# Mutating a nanobody against a death-on-curing toxin

The target is a death-on-curing family toxin from a type II toxin-antitoxin system of Bacillaceae.

Target sequence: MKFEYLTYEDIIDIHDLALERYGGLQGHDKGCIEAKVAMPQEGFGDFEYYPRLFQKAAVYMYFITINHCFKDGNKRSGYLAASTFLNLNGYRIIVGNEELFNKCIEIADKKSRPILEDVEMWLEKYSEIYDYENDLDV

Starting nanobody, numbered sequentially along the chain: EVQLVESGGGLVQPGGSLRLSCVGSGRTSRILAMGWYRQAPGQEPEFLARIDKDGDTKYADSVKGRFTISRDLAKSTVYLQMDYLKPEDTAVYYCNAITRVGFQQAWGQGTQVTVSS

The two are predicted to dock like this:
């Protein structure tokens, strides 16, 4: 199955949006971000380490949150990346930004950090089919 | 975020034409689609036309053949050419954009089009 993935520019734009909405300092490690861009498609030959849609969304959320590629806004960027990736691939997350942020707090806490599979299941549970080209929010 | 500003509305006689413009500013580099809607007083908003990032267009049946959507990617601008205007086209016309990042629907404040003798 072919998915639409986030680019380096997407991740930068996501972070800019996060800082615009929630504040924080600019700054990032380009190589770190490039690795996060590549990660959802990593594998060996035709084998993908993360083949499922919600697994890939979880990879964005999880590793952007914990790898500190940005000076600030890593948690916000993490869930906005997952949300954007899902929207591009026909789903939307149905819980609000505060619940998403709290999940990222949980991911960031080494003592209570869920495993990646838990984040995948959580994202799938709280997502629904979404066609952004035909939605009207008035 | 993205800000949208419409222009080109006004008073026009039946059978006349108007060209609306919508200029985006802010985070416009990754807009997935832009379009036009209208709303007459006391009515639900009506979809008119949309153009996506690949240049593909969609029109509501009510305006197909009379309205043409187009864009200038370099200026983050979308246009609505409206021909053969009728009194029923009287409404506030709104520009809309959906951004790739954050999937924000941005709306302009609207421009009034009045078709009257």
């Amino acid at each position: 199955m072919k998915f639409e993935y986030l680019t380096y520019e997407d991740i930068i734009d996501i972070h800019d949006l996060a800082l615009e909405r929630y504040g924080g300092l600019q700054g990032h490690d380009k190589g770190c971000i490039e690795a996060k861009v590549a990660m959802p498609q990593e594998g060996f030959g035709d084998f993908e380490y993360y083949p499922r849609l919600f697994q890939k969304a979880a990879v964005y959320m999880y590793f952007i949150t914990i790898n500190h590629c940005f000076k600030d806004g890593n948690k916000r960027s993490g869930y906005l990346a997952a949300s954007t990736f899902l929207n591009l691939n026909g789903y939307r997350i149905i819980v609000g930004n505060e619940e998403l942020f709290n999940k990222c707090i949980e991911i960031a806490d080494k003592k209570s950090r869920p495993i990646l599979e838990d984040v995948e299941m959580w994202l799938e549970k709280y997502s629904e089919i979404y066609d952004y080209e035909n939605d009207l929010d008035v | 975020e993205v800000q949208l500003v419409e222009s080109g509305g006004g008073l026009v006689q039946p059978g006349g034409s108007l060209r609306l413009s919508c200029v985006g500013s802010g985070r416009t580099s990754r807009i997935l689609a832009m379009g036009w809607y209208r709303q007459a007083p006391g009515q639900e908003p009506e979809f008119l036309a949309r153009i996506d990032k690949d240049g593909d267009t969609k029109y509501a049946d009510s305006v197909k053949g009379r309205f043409t959507i187009s864009r200038d990617l370099a200026k983050s601008t979308v246009y609505l050419q409206m021909d053969y205007l009728k009194p029923e086209d009287t409404a506030v016309y709104y520009c809309n954009a959906i951004t790739r990042v954050g999937f924000q629907q941005a709306w302009g404040q609207g421009t009034q089009v009045t078709v009257s003798s």

Every structure and outcome here is a prediction, with no measurement behind it.

## 1. L32T+G102S

What is your verdict on L32T+G102S: a help, a hindrance, or neither? A predicted hindrance, so the starting design remains the incumbent, our best so far.

Binder Leu32 rests against target Tyr132, which the shorter threonine hardly reaches. Binder Ser102 keeps glycine's backbone hydrogen bond to target Thr84. Lost hydrophobic packing may be the cost, though the two mutations are not separated.

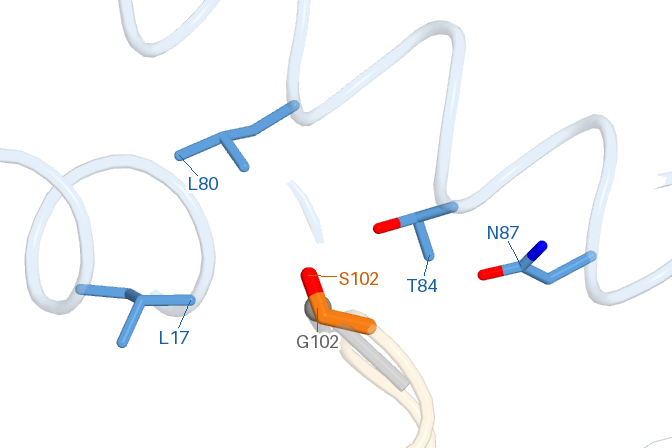
G102S near target Leu17, Leu80, Thr84 and Asn87, with the old side chain gray, the new orange and target residues blue. The close-ups each come from a single predicted structure, whose polar contacts are dashed; the text follows the consensus of the predictions, so the two can differ.

## 2. D52N+Q104W

If the incumbent acquires D52N+Q104W, which way does binding move? Upward, the prediction says, and both mutations carry forward.

Binder Asp52 puts a negative charge beside target Glu133, whereas neutral asparagine hydrogen-bonds to it. In the binder's CDR3 loop, Trp104 trades glutamine's hydrogen bond to target Arg21 for packing against that residue and Leu17. Relieved repulsion and added burial could each contribute.

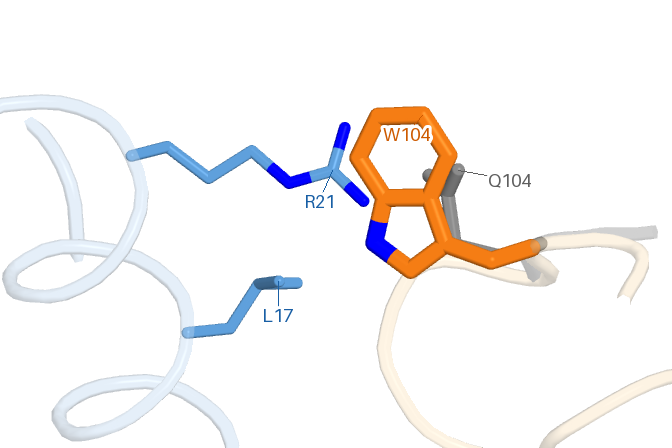
Q104W beside target Leu17 and Arg21.

## 3. R30Q+G102L+F103L

Before we order R30Q+G102L+F103L, does it hurt binding? No, it is predicted to help, and this becomes the incumbent.

Binder Leu102 adds hydrophobic contact with target Leu17 and Leu80 while keeping the backbone bond to Thr84. Binder Leu103 retains target Asn87 and Tyr132 and exchanges Leu88 for Tyr130. The new packing may outweigh binder Arg30's lost salt bridges to target Asp10 and Asp13.

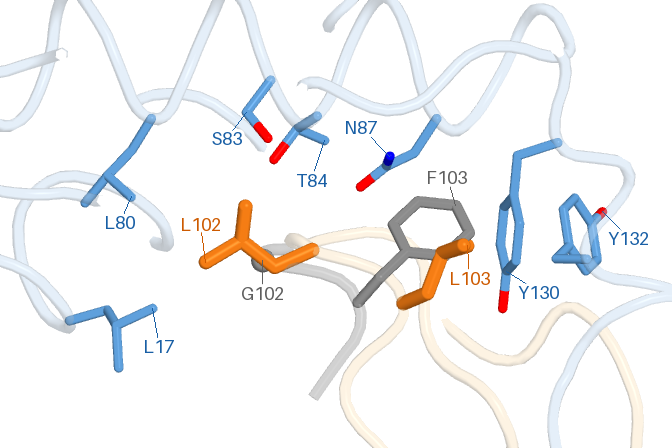
G102L+F103L among target Leu17, Leu80, Thr84, Asn87, Tyr130 and Tyr132.

## 4. S29Q+R100E

Is S29Q+R100E a help, a hindrance, or neither? A severe hindrance in the prediction, so we keep the incumbent.

Binder Ser29 has no stable contact, but Arg100 forms salt bridges with target Glu4 and Asp10 and a hydrogen bond to the Tyr5 backbone. The variant cannot be placed reliably, so repulsion between the new glutamate and this acidic patch is only an inference.

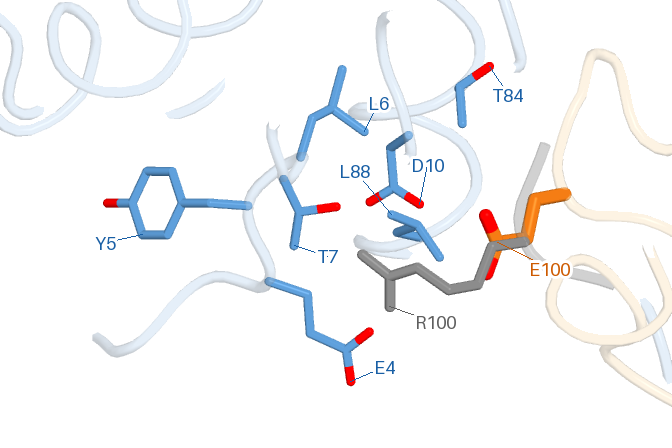
R100E with target Glu4, Tyr5, Asp10 and Leu88.

## 5. I98F+L102Y+L103H

Suppose we introduce I98F+L102Y+L103H: where does binding go? Sharply down, as modelled, and the mutations are dropped.

Binder Phe98 still meets target Tyr132. Binder Tyr102, however, loses target Leu80 and the Thr84 bond and only grazes Leu17, while binder His103 keeps target Asn87 but neither tyrosine. These more polar rings seem to fit poorly where the leucines sit.

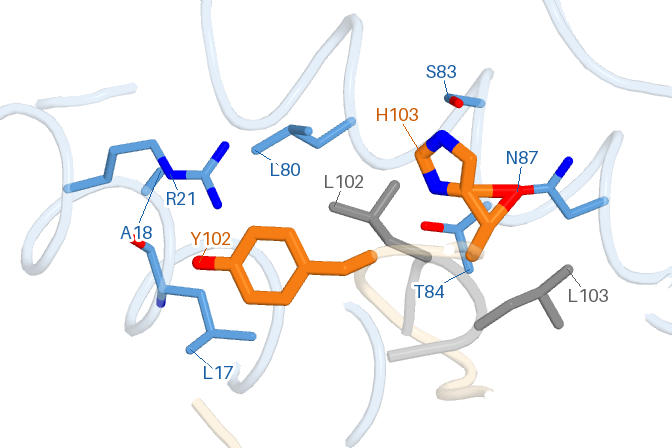
L102Y+L103H near target Leu17, Leu80, Thr84 and Asn87.

## 6. A33I+L103G+W104G

Would ordering A33I+L103G+W104G cost us binding? Yes, predicted binding suffers greatly.

Binder Ile33 gains contact with target Tyr132, Glu133 and Leu136. But Gly103 in the binder has no side chain to lay against target Asn87, Tyr130 and Tyr132, and adjacent glycines may loosen the loop. Binder Trp104 only brushes target Arg21 in the incumbent, so its removal sacrifices less direct contact.

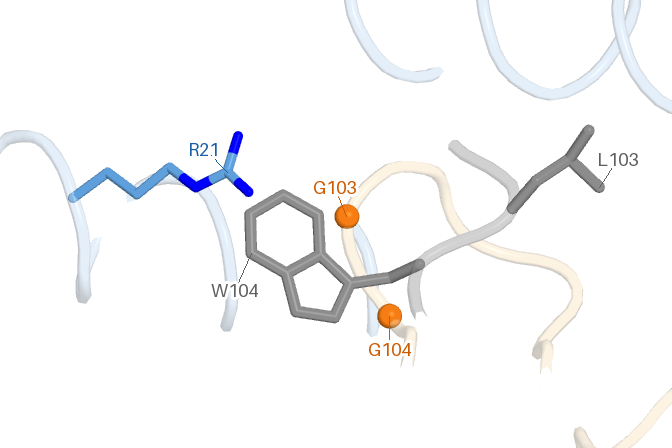
L103G+W104G near target Arg21, with the old binder superimposed on the new pose.

## 7. R27V+L102P

How would you judge R27V+L102P: helpful, harmful, or neutral? Harmful, by the prediction.

Binder Val27 cannot keep arginine's salt bridge to target Asp13. Binder Pro102 still touches target Leu17 but loses Leu80 and the backbone bond to Thr84, perhaps because proline constrains the backbone and lacks an amide hydrogen. Either mutation could be responsible.

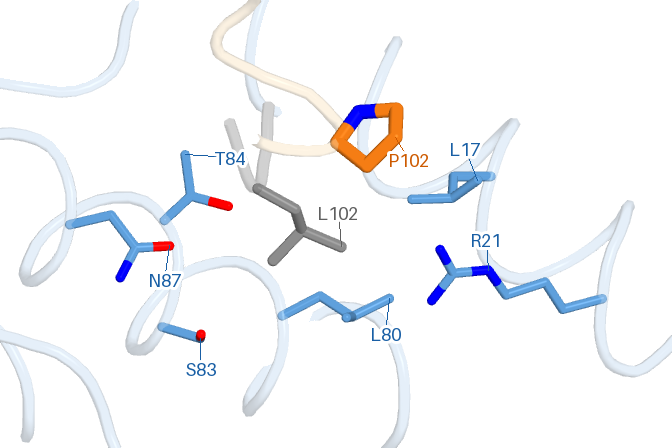
L102P among target Leu17, Leu80 and Thr84.

## 8. N52H+R100E+L103P

Imagine the incumbent with N52H+R100E+L103P: does binding rise or fall? It is predicted to fall steeply.

No dependable pose emerges. In the incumbent, these positions engage target Glu133, the Glu4 and Asp10 pair, and the Tyr130 and Tyr132 pair, respectively. Reversing the charge of binder Arg100 is again a suspect, but all three sites are at risk.

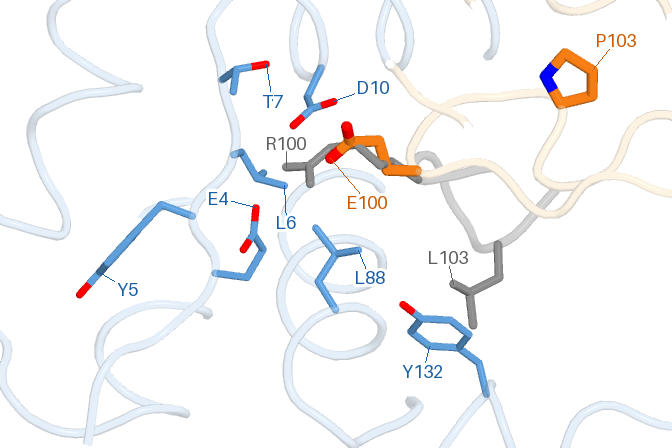
R100E+L103P overlaid on the earlier design's pose, with target Glu4, Asp10, Leu88 and Tyr132.

## 9. L32I

Before L32I goes on the order sheet, does it hurt? Yes, modelled binding weakens, and leucine stays.

Both isomers lie against target Tyr132, and binder Gln30 even gains a hydrogen bond to target Asp13. The contacts do not explain the decline, though isoleucine's branch near the backbone may suit this CDR1 position less well.

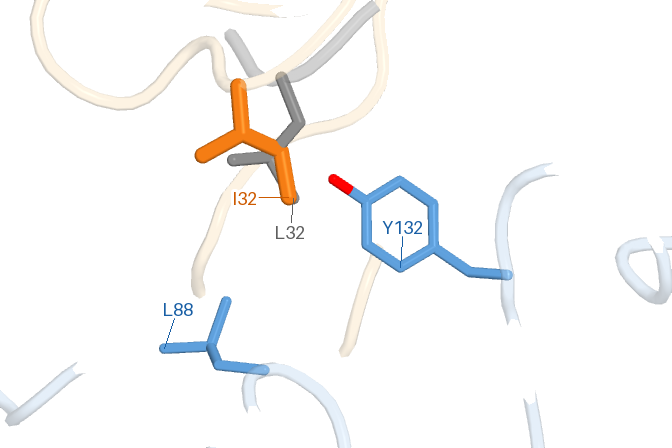
L32I beside target Leu88 and Tyr132.

## 10. R27I+R100Y+V101Y

What is your call on R27I+R100Y+V101Y: gain, loss, or no change? A large predicted loss.

The new tyrosines both hydrogen-bond to target Asp10, but the arginines' salt bridges to target Glu4, Asp10 and Asp13 vanish. The binder shifts, and its Leu102 loses the bond to target Thr84. New contacts, even a salt bridge from binder Lys53 to target Glu4, apparently cannot compensate.

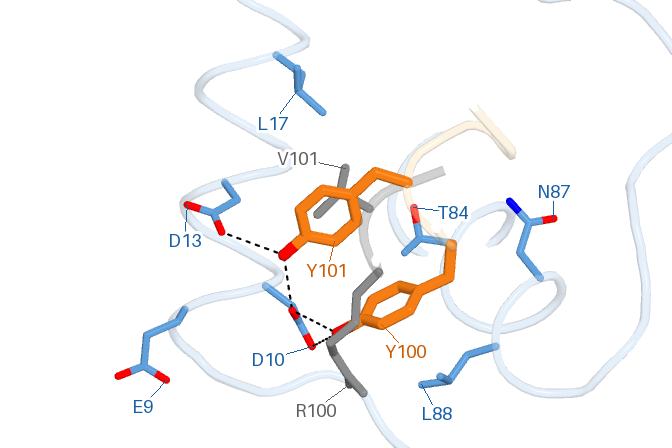
R100Y+V101Y among target Asp10, Asp13, Leu17, Thr84, Asn87 and Leu88.

## 11. L102F+L103I

If we make L102F+L103I, which direction does binding take? Far downward, as computed.

Binder Phe102 keeps target Leu80 but gives up Leu17 and the Thr84 bond, suggesting that the rigid ring fits awkwardly. Binder Ile103 touches the same residues as leucine, though that does not clear it of blame.

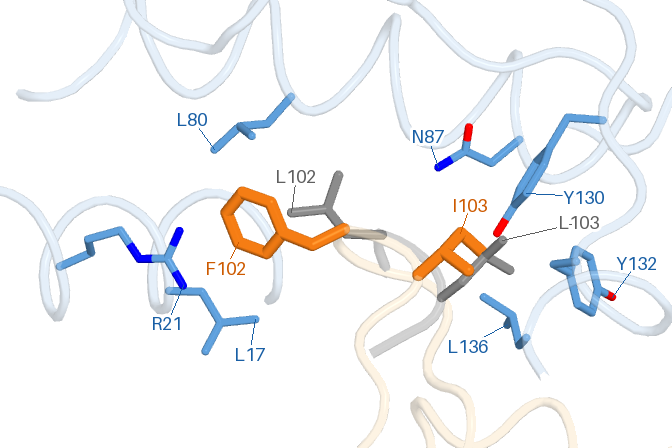
L102F+L103I with target Leu17, Leu80, Asn87, Tyr130 and Tyr132.

## 12. L32Y+L103N

Should we expect L32Y+L103N to hurt binding? Yes, the predicted damage is heavy.

Both binder leucines lean on target Tyr132 in the incumbent. A bulky ring at one position and a polar amide at the other may disrupt that shared packing, but the variant has no trustworthy pose in which to check.

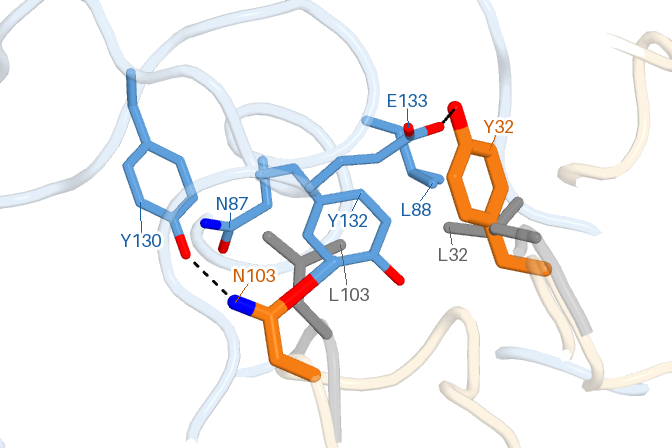
L32Y+L103N with target Asn87, Leu88, Tyr130 and Tyr132.

## 13. L32D

Your verdict on L32D: help, hindrance, or neither? A major hindrance to predicted binding.

Binder Asp32 hydrogen-bonds to target Tyr132 in place of leucine's packing, and binder Tyr37 loses target Val138. The bond probably cannot repay the lost hydrophobic contact and the cost of bringing a negative charge to an acidic target.

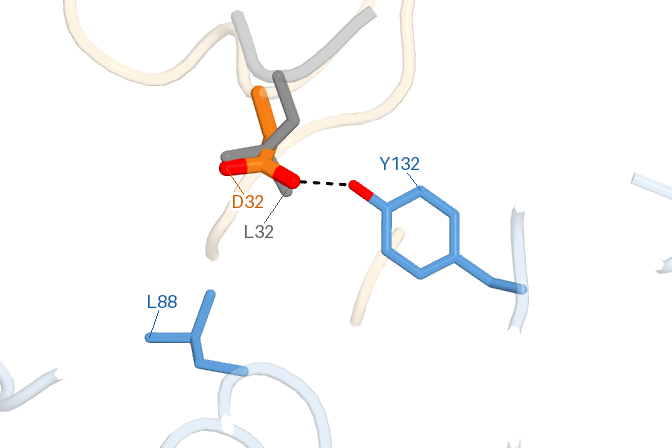
L32D beside target Leu88 and Tyr132.

## 14. N52D+L102R

Were the incumbent to take on N52D+L102R, how would binding respond? With a steep predicted drop.

The binder's placement is too uncertain to read contacts from. Its Asp52 presumably restores the repulsion with target Glu133, while its Arg102 would bring a charge to the hydrophobic surface of target Leu17 and Leu80.

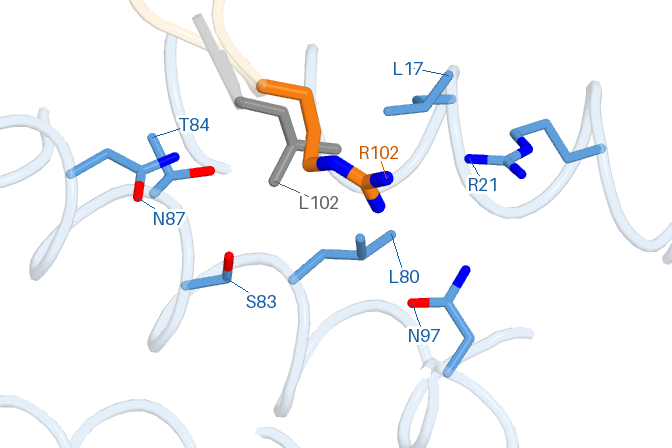
L102R with target Leu17, Arg21, Leu80 and Thr84.

## 15. Q30R+N52D+L103F

Before we send off Q30R+N52D+L103F, will binding suffer? Yes, it is predicted to decline.

All three mutations restore starting residues. Binder Arg30 regains salt bridges to target Asp10 and Asp13, and binder Phe103 adds target Leu88. Those gains seem insufficient when binder Asp52 again faces target Glu133 and binder Leu32 parts from target Tyr132.

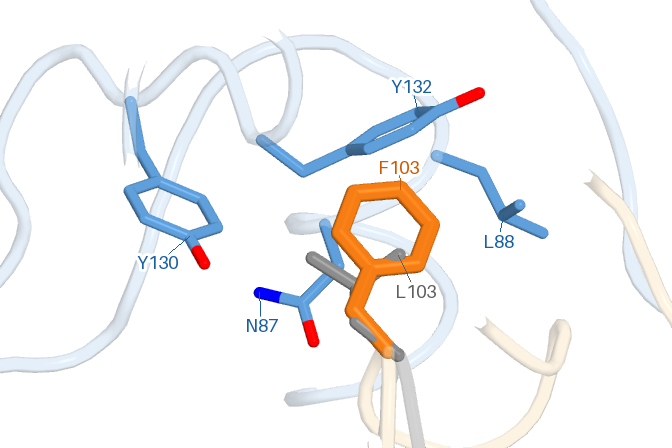
L103F among target Asn87, Leu88, Tyr130 and Tyr132.

## 16. R50K

Would you call R50K a help, a hindrance, or neither? A predicted help, and it joins the incumbent.

Binder Arg50, in CDR2, scarcely reaches target Glu133. Lysine hydrogen-bonds to that residue's backbone and lies against target Leu136, which binder Tyr37 and Phe47 now also engage as Ile98 and Gln105 let go. With charge unchanged, the slimmer side chain probably fits better beside the target's tail.

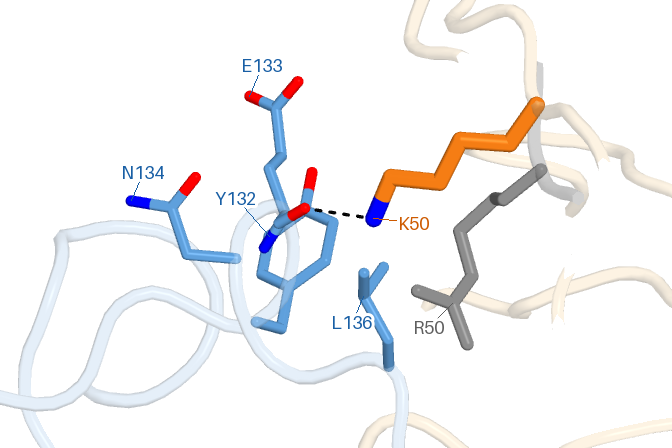
R50K near target Tyr132, Glu133, Asn134 and Leu136.

## 17. L102M+L103I

Give the incumbent L102M+L103I, and which way does binding move? Strongly downward in the prediction, so neither mutation is kept.

Binder Met102 preserves leucine's contacts, but Ile103 loses target Tyr130. Elsewhere, binder Lys58 loses its hydrogen bond to target Asn134, and binder Arg100 its packing against target Glu4 and Asp10. Small shape changes may spread across the interface, though these losses only partly explain so large a drop.

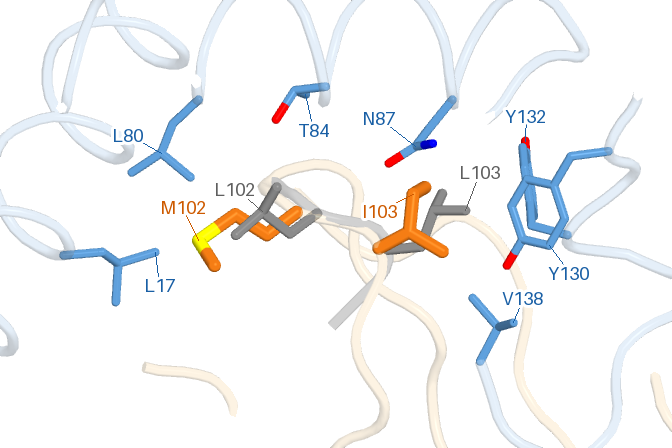
L102M+L103I among target Leu17, Leu80, Thr84, Asn87, Tyr130 and Tyr132.

## What the target wants

The best design carries R30Q+R50K+D52N+G102L+F103L+Q104W. It is predicted to bind far better than the starting nanobody, with moderate confidence in the modelled interface.

Final sequence: EVQLVESGGGLVQPGGSLRLSCVGSGRTSQILAMGWYRQAPGQEPEFLAKINKDGDTKYADSVKGRFTISRDLAKSTVYLQMDYLKPEDTAVYYCNAITRVLLWQAWGQGTQVTVSS

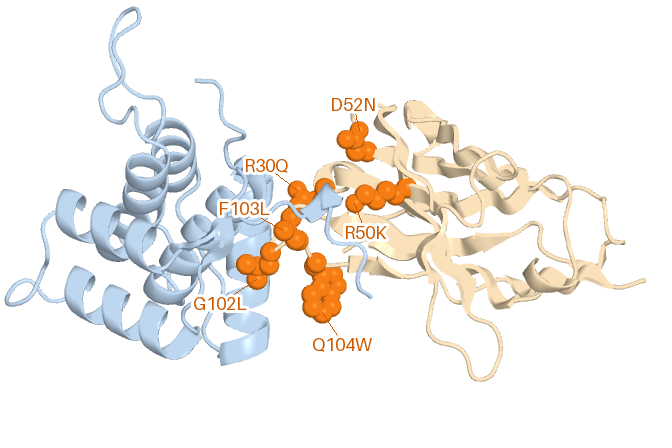
The final complex, with the target pale blue, the binder pale orange and side chains that differ from the start as orange spheres.

The predictions favor a binder whose CDR3 combines positive charge with closely fitted hydrophobic side chains: Arg100 against target Glu4 and Asp10, Val101 against target Ile14, Leu102 against target Leu17 and Leu80 with a backbone bond to Thr84, and Leu103 against target Asn87, Tyr130 and Tyr132. These preferences are inferred from combined mutations, as is that for neutral Asn52 in the binder beside target Glu133.

Single mutations support binder Leu32 against target Tyr132 and binder Lys50 beside target Glu133 and Leu136. The binder's framework residues Tyr37, Pro45, Phe47 and Trp107 supply a largely hydrophobic surface for target Leu136 and Val138, though no trial changes them.

The predictions disfavor acidic residues at binder positions 32, 52 and 100, along with designs that put glycine, proline, polar residues or aromatic rings in place of the leucines at 102 and 103. Even conservative replacements for the interface leucines fare worse, so shape appears to matter alongside hydrophobicity.